Side-chain chemistry of a nanobody against a bacterial AtuA-like protein

How does a binder hold a surface made largely of charged residues and very small ones? Charged groups must be repaid for the water they lose on contact, while glycine, alanine and proline offer little side chain to grip. This is the problem posed by our site on a bacterial AtuA-like ferredoxin-fold domain-containing protein. The binder is a nanobody (VHH) of 117 residues.

Target sequence: MSDRVNVRLVDVAHARSGDKGDTANVGVIALRPEWYDLLARELTVERVAGHFRGMIDGPVERFELPNLNALNFLLHGALDGGGTLSLKTDAQGKVYSTALLRMVLHVPADEAERLGLPAAGAA

Starting nanobody: QLQLVESGGGLVQAGGSLRLSCTASGSTDDMGWFRQGPGKEREFVAYINGRNGHTYYADSVKGRFTISRDNAKNTLYLQMNSLKSEDTAVYYCAAIIHFGDDVTSVWGKGTRVTVSS

Computed backbone of the complex, before any changes:
């Protein structure tokens, strides 16, 4: 039996994305400063790479911007996720940030309570 | 479980070439090369997708380095040409393993490359 709760990333972070060539750039900002350490722990390169399986075919790089309570991801080999590469717009960019925010975090229940996380149910 | 063994590192003069090898003890999906220079964080160098063979490179090595893979030998290669002193680092082979929905990374112990001026 798991002592963990589900936390939707969209409820604890804001994300914005854009692209350059075949690389998507996704910035993730904690909605509260005290949630940044949770995001940095949970949004590993491996977890993000797994989440984008089928949408990218290259590596994921991560950069920490702790002074901004933010993480920045480079998603290499980004595939067409809703438009052509010739249409490099905010709508195309939103595909990657919207997709990232669909992640669900599985957080220890006592930590979620201490941080005041908006839990979505038991994991 | 899965083991990765790098070889081919050494001392080379700037402008020279070196070829790194990495032999995997079992099946892998994607593979790549990373490096860690003195006093620096580990950084991405080159990557090859195991499904389609597409390759990706860090901007600092594009046009100089070539990643390739021999699936029959379970061996990953990095051909390094036009070497510069800033390429001095320990080079690590990495493999991505997909198990169901989980993704994990396996790393070799590294091979040292020193580029002298």
């Amino acid at each position: 039996m798991s002592d963990r709760v589900n936390v939707r990333l969209v409820d604890v972070a804001h994300a914005r994305s854009g692209d350059k060539g075949d690389t998507a750039n996704v910035g993730v900002i904690a909605l509260r400063p005290e949630w940044y350490d949770l995001l940095a722990r949970e949004l590993t390169v491996e977890r993000v790479a797994g989440h984008f399986r089928g949408m990218i075919d290259g590596p994921v790089e991560r950069f920490e911007l702790p002074n901004l309570n933010a993480l920045n991801f480079l998603l290499h080999g980004a595939l067409d996720g809703g438009g052509t590469l010739s249409l490099k717009t905010d709508a195309q960019g939103k595909v990657y940030s919207t997709a990232l925010l669909r992640m669900v975090l599985h957080v220890p229940a006592d930590e979620a309570e201490r941080l005041g996380l908006p839990a979505a149910g038991a994991a | 479980q899965l083991q990765l063994v790098e070889s081919g590192g050494g001392l080379v003069q700037a402008g020279g070439s070196l070829r790194l090898s990495c032999t995997a003890s079992g099946s892998t999906d994607d593979m790549g090369w990373f490096r860690q220079g003195p006093g620096k964080e580990r950084e991405f160098v080159a990557y090859i997708n195991g499904r389609n063979g597409h390759t990706y490179y860090a901007d600092s090595v594009k046009g100089r380095f070539t990643i390739s893979r021999d699936n029959a030998k379970n061996t990953l290669y990095l051909q390094m040409n036009s070497l510069k002193s800033e390429d001095t680092a320990v080079y690590y082979c990495a493999a991505i393993i997909h198990f169901g929905d989980d993704v994990t990374s396996v790393w070799g112990k590294g091979t040292r490359v020193t580029v002298s001026s």

All structures here are modeled, and the effects on binding are estimated from them without experimental testing. Residues are numbered sequentially along each chain, not by an antibody scheme.

In the starting model, binder residues N49, N52, H54 and Y56 hydrogen-bond to D57 in a target loop. The binder's F44, Y47 and Y56 lie against the adjoining target strand around P59. Its H98 rests on the target's loop residue R53, while its V103 and S105 meet a target helix at G50 and E46. Each variant adds one mutation to the running best, initially this design, and is compared with it.

Introducing N49Y is predicted to lower binding sharply. The asparagine sits against target D57 and hydrogen-bonds to its backbone, whereas the tyrosine variant has no reliable modeled placement. A large ring probably cannot fit where a short amide reaches the main chain.

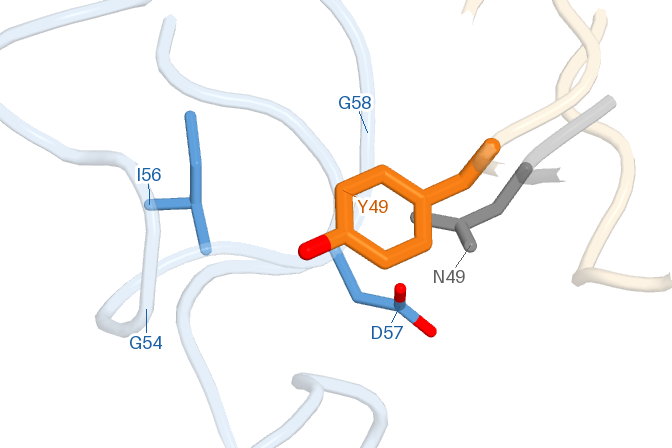
N49Y beside target G54, I56, D57 and G58, with the old side chain gray, the new one orange and target residues blue. Here and below, any dashes link polar atoms that lie close in one sampled model; a bond that most other predictions lack is treated as absent in the text.

Computed affinity following Y56L turns out much lower. The tyrosine hydrogen-bonds to target D57 and also lies across G58, P59, H76 and G77. With leucine, the model finds no convincing way to dock, plausibly because both the flat ring and its hydroxyl are gone.

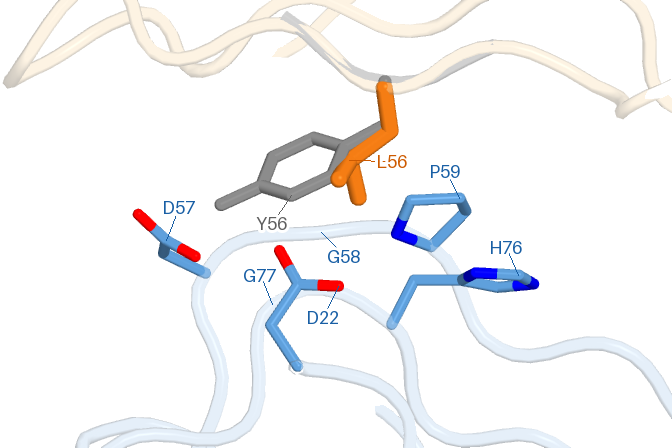
Y56L, laid onto the earlier design's pose, with target D22, D57, G58, P59, H76 and G77.

Here is the takeaway for H98Y: predicted binding improves. Either ring rests on target R53, but the larger one may give arginine a better surface. Elsewhere, the backbone of binder G100 gains a hydrogen bond to R53, binder V103 shifts from target G50 to A49, and binder F44 replaces Y56 against target H76. H98Y joins the running best.

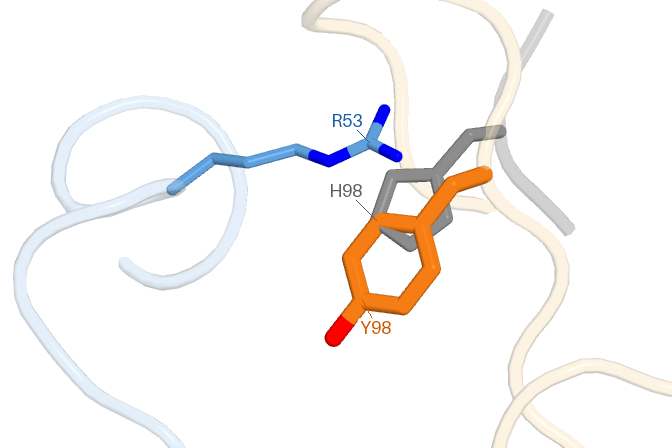
H98Y beside target R53.

Y98T seems, in the model, to hurt binding badly. The ring that lay on target R53 is removed, and the pose becomes uncertain. Threonine keeps a hydroxyl but presumably lacks the necessary reach and area.

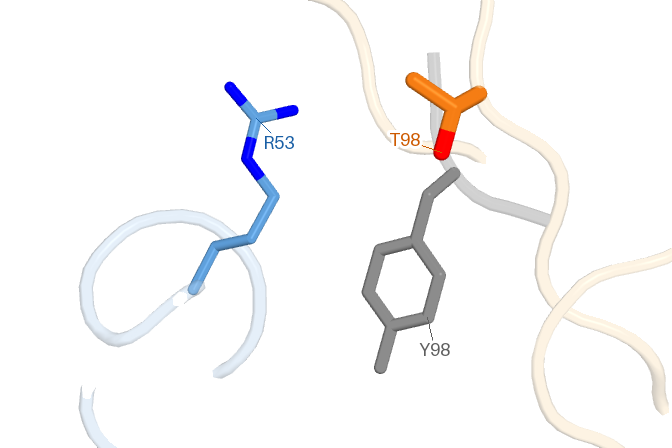
Y98T beside target R53.

Introducing N52T is expected to raise binding to the target. Threonine keeps the hydrogen bond to target D57 and now also presses against it, as does binder H54, although binder F44 leaves target H76. The compact, branched side chain may fit more snugly around the aspartate. N52T is carried forward.

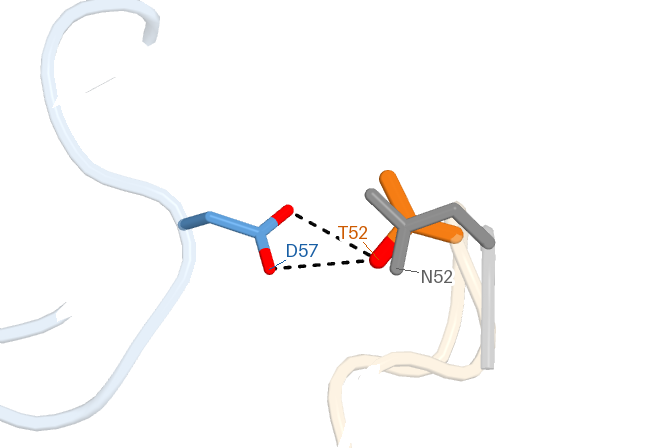
N52T with target D57.

Predicted affinity following V103A turns out higher. Valine in the running best touches target E46, and so does alanine. The gains lie nearby: binder Y98 reaches target A49 and G50, and binder D101 forms a main-chain hydrogen bond with the backbone of target H51. Trimming the side chain apparently lets the binder loop settle against the helix. V103A is kept, alongside H98Y and N52T.

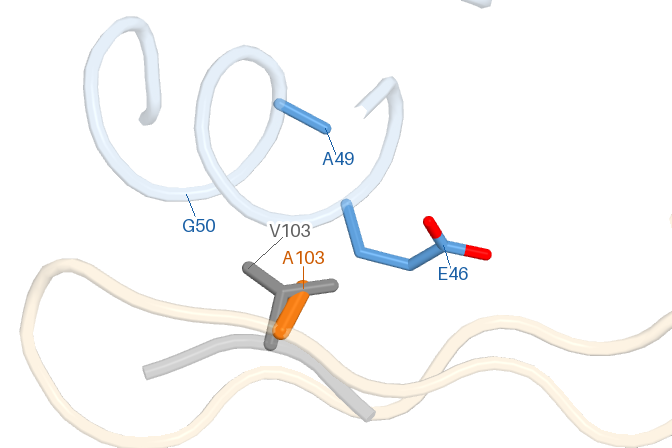
V103A with target E46, A49 and G50.

The takeaway for D101Q is that modeled binding holds steady. Glutamine only grazes target G50, H51 and R53, and the backbone bond to H51 is lost. A new hydrogen bond from the backbone of binder G100 to R53 may compensate. The running best retains D101.

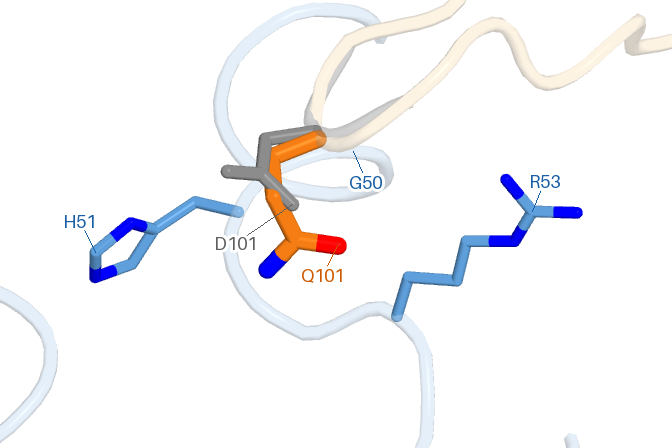
D101Q near target G50, H51 and R53.

Y56R appears to hurt predicted binding severely. Arginine forms a salt bridge with target D22 and still touches H76 and G77, while binder F44 gains contacts with target E61 and H76. However, the tyrosine's hydrogen bond to D57 and its cover over D57, G58 and P59 disappear, as does the packing of binder T52 on D57. A new salt bridge need not repay what it displaces.

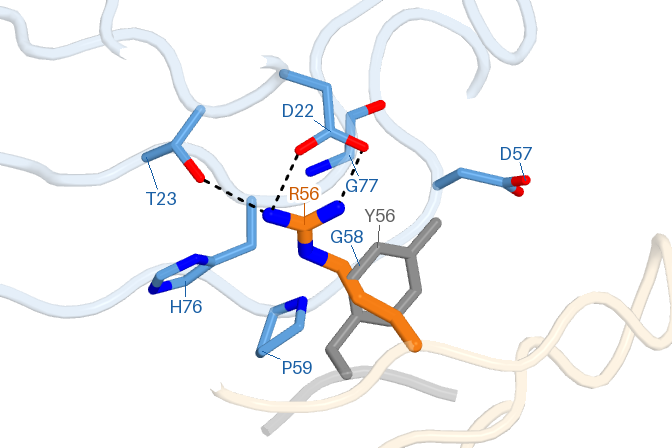
Y56R among target D22, T23, D57, G58, P59, H76 and G77.

Introducing H54V is predicted to lower binding. Histidine touches and hydrogen-bonds to target D57, whereas valine makes no lasting contact. Binder T52 and Y56 lose their hydrogen bonds to D57 too, and a new salt bridge to it from binder R51 does not make up the difference. This suggests that the donors around the aspartate support one another.

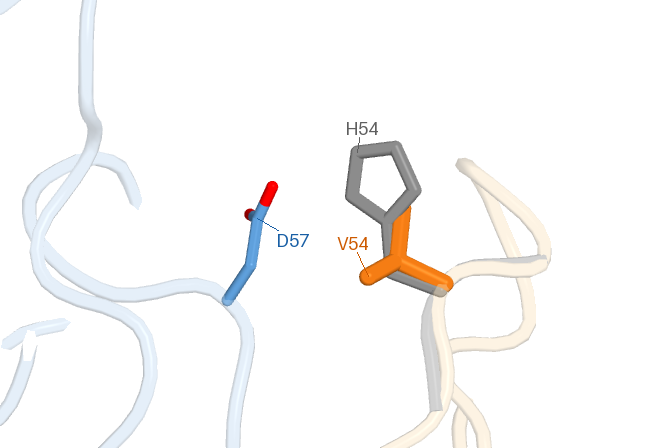
H54V with target D57.

Computed affinity following T104Q is essentially unchanged. Both side chains merely brush target E46, so there is probably little to gain or lose. The running best keeps T104.

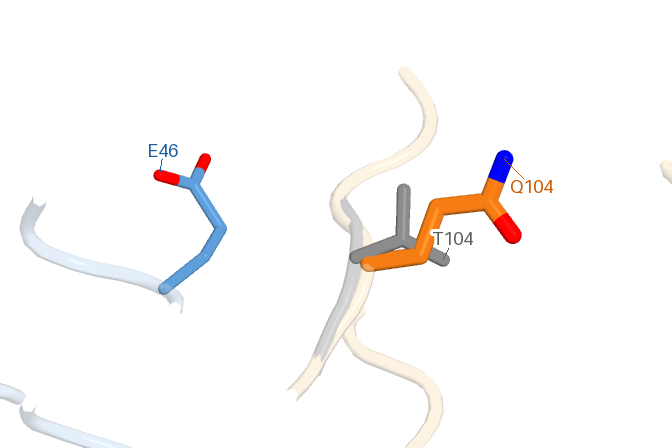
T104Q near target E46.

For S105T, the takeaway is that predicted binding stays about level. Threonine preserves the hydrogen bond to target E46 but not serine's packing against it, so the shared hydroxyl may be enough. S105 remains.

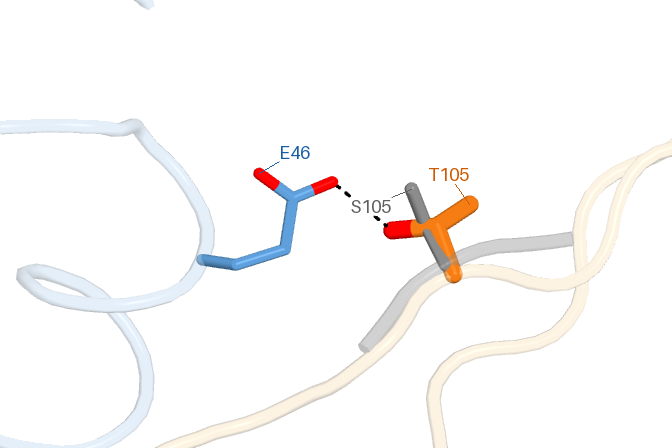
S105T beside target E46.

A103R seems to weaken modeled binding. Where alanine touches target E46, arginine lies on A49 and G50. Binder Y98 loses those same residues, and binder D101 loses its backbone bond to target H51, although binder G100 bonds to R53. The contacts that arrived with alanine are thus undone, which supports the idea that bulk here obstructs the neighbors.

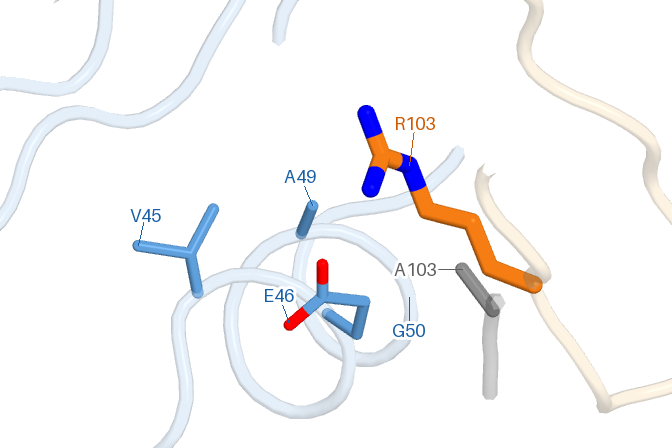
A103R with target V45, E46, A49 and G50.

Introducing D101E is expected to leave binding intact. Glutamate keeps the hydrogen bond to target H51, which uses only main-chain atoms and so should tolerate a longer side chain. The mutation is not carried forward.

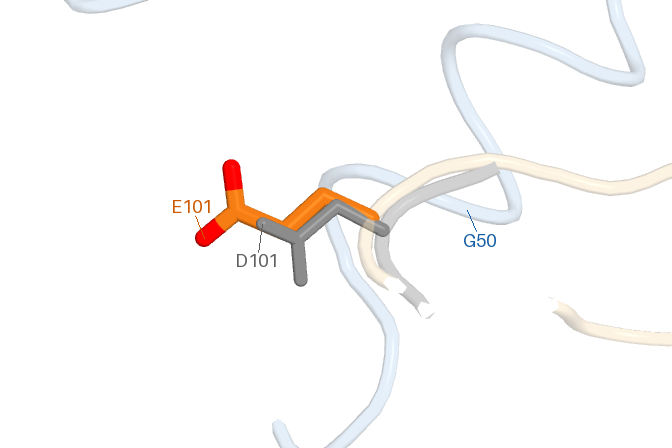
D101E near target G50.

Predicted affinity following Y56D turns out far lower. The tyrosine's broad contact from target D57 to G77 gives way to a complex that cannot be modeled with confidence. Aspartate removes the ring and would probably bring negative charge close to target D57 and D22.

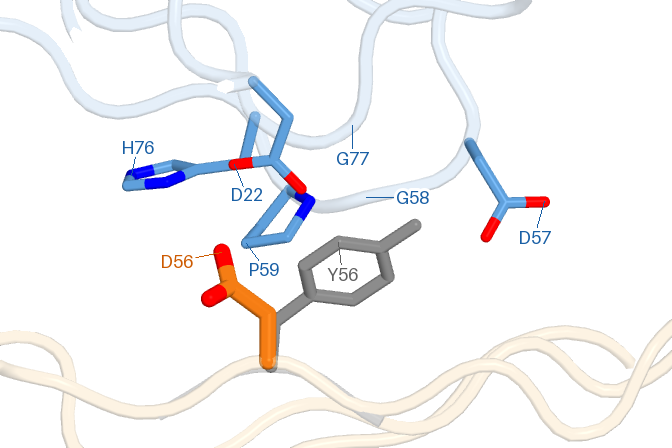
Y56D, laid onto the earlier design's pose, with target D22, D57, G58, P59, H76 and G77.

Here is the takeaway for Y98E: computed binding deteriorates greatly. One might expect glutamate to pair with target R53, yet it only skims R53 and G50. The ring's packing on A49, G50 and R53 is lost, along with the backbone bond from binder D101 to target H51. Opposite charge appears to be no substitute for contact area here.

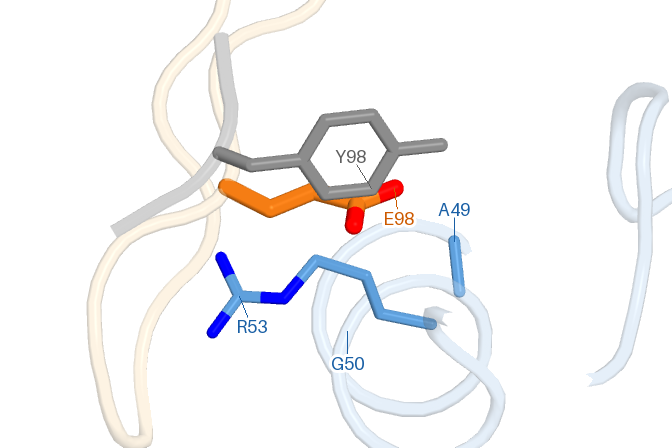
Y98E with target A49, G50 and R53.

N49H looks very damaging to predicted binding. In the running best, asparagine hydrogen-bonds to both the backbone and the side chain of target D57, while histidine only leans on it. Binder T52 also loses its packing on D57, and binder Y56 its packing on target H76. As with tyrosine at this position, a ring seems unable to reproduce the amide's geometry.

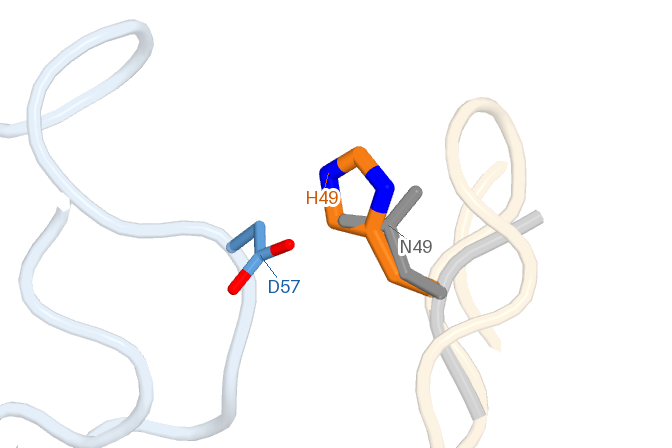
N49H beside target D57.

Introducing Y56E is predicted to reduce binding steeply. Without the tyrosine on target D57 and the neighboring strand, no dependable pose emerges. Charge repulsion may contribute, but leucine and arginine also fare badly, so loss of the phenol is the likelier common cause.

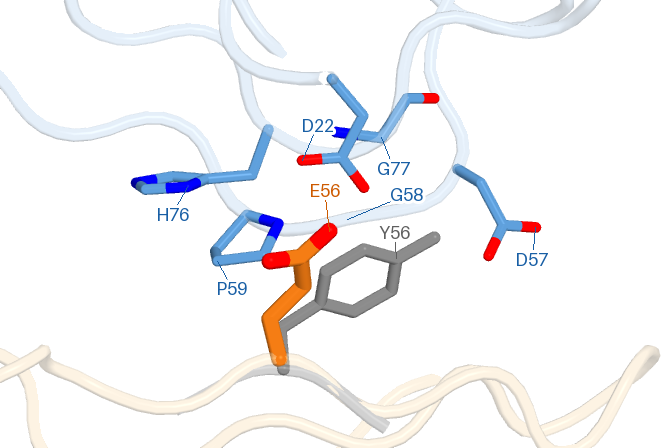
Y56E, laid onto the earlier design's pose, with target D22, D57, G58, P59, H76 and G77.

Modeled affinity following Y98N comes out much lower. Asparagine hardly reaches target R53 and gives up A49 and G50. Binder D101 loses its bond to target H51, and binder T52 its packing on D57. Like threonine and glutamate, it probably offers too little surface to replace an aromatic ring.

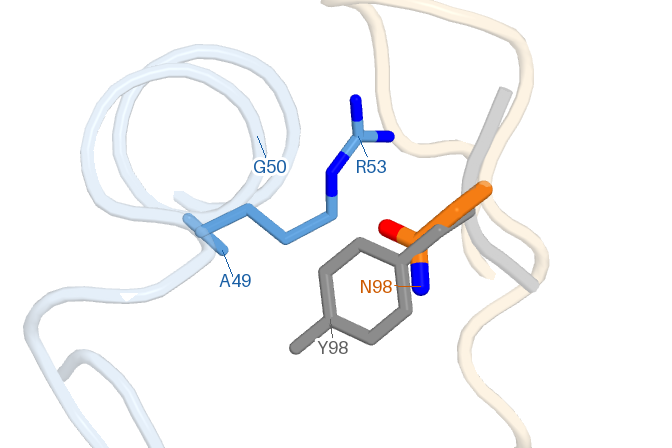
Y98N with target A49, G50 and R53.

The takeaway for T52S is that predicted binding holds steady. Serine keeps the hydrogen bond to target D57 but loses the packing, and binder R51 comes near the like-charged target R53. Threonine's methyl group is therefore unlikely to explain its advantage over asparagine alone, and a short hydroxyl side chain may be what counts. T52 stays.

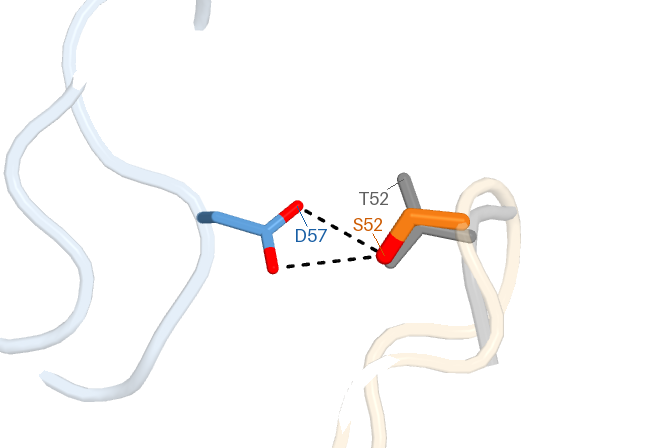
T52S with target D57.

The best design overall carries H98Y, N52T and V103A. It is predicted to bind far better than the start, and its interface is modeled with confidence.

Final nanobody: QLQLVESGGGLVQAGGSLRLSCTASGSTDDMGWFRQGPGKEREFVAYINGRTGHTYYADSVKGRFTISRDNAKNTLYLQMNSLKSEDTAVYYCAAIIYFGDDATSVWGKGTRVTVSS

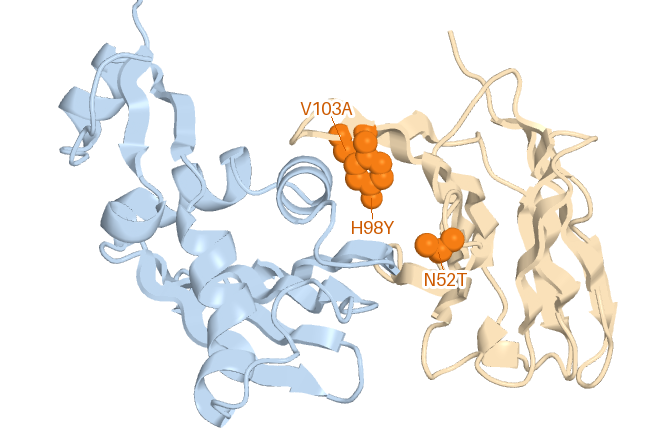
The whole final complex, with the target pale blue, the binder pale orange and the side chains from N52T, H98Y and V103A as orange spheres.

What does this target want from a binder? The predictions favor a cluster of hydrogen-bond donors around target D57: asparagine at binder position 49, a short hydroxyl side chain at 52, histidine at 54 and tyrosine at 56. They also favor aromatic rings over the target's small residues, with binder Y56 covering G58, P59 and G77, and binder Y98 spanning A49, G50 and the nearby R53. Binder F44 and Y47 add contact around target P59, though no variant tests them.

Along the target helix, the models prefer a small residue at binder position 103 and accept either serine or threonine at 105 as a partner for target E46. Binder positions 101 and 104 tolerate the polar replacements tried. The predictions argue against rings at 49, bulk at 103, removing the donor at 54, and trading either tyrosine at 56 or 98 for a nonaromatic side chain, even one whose charge complements a nearby target residue.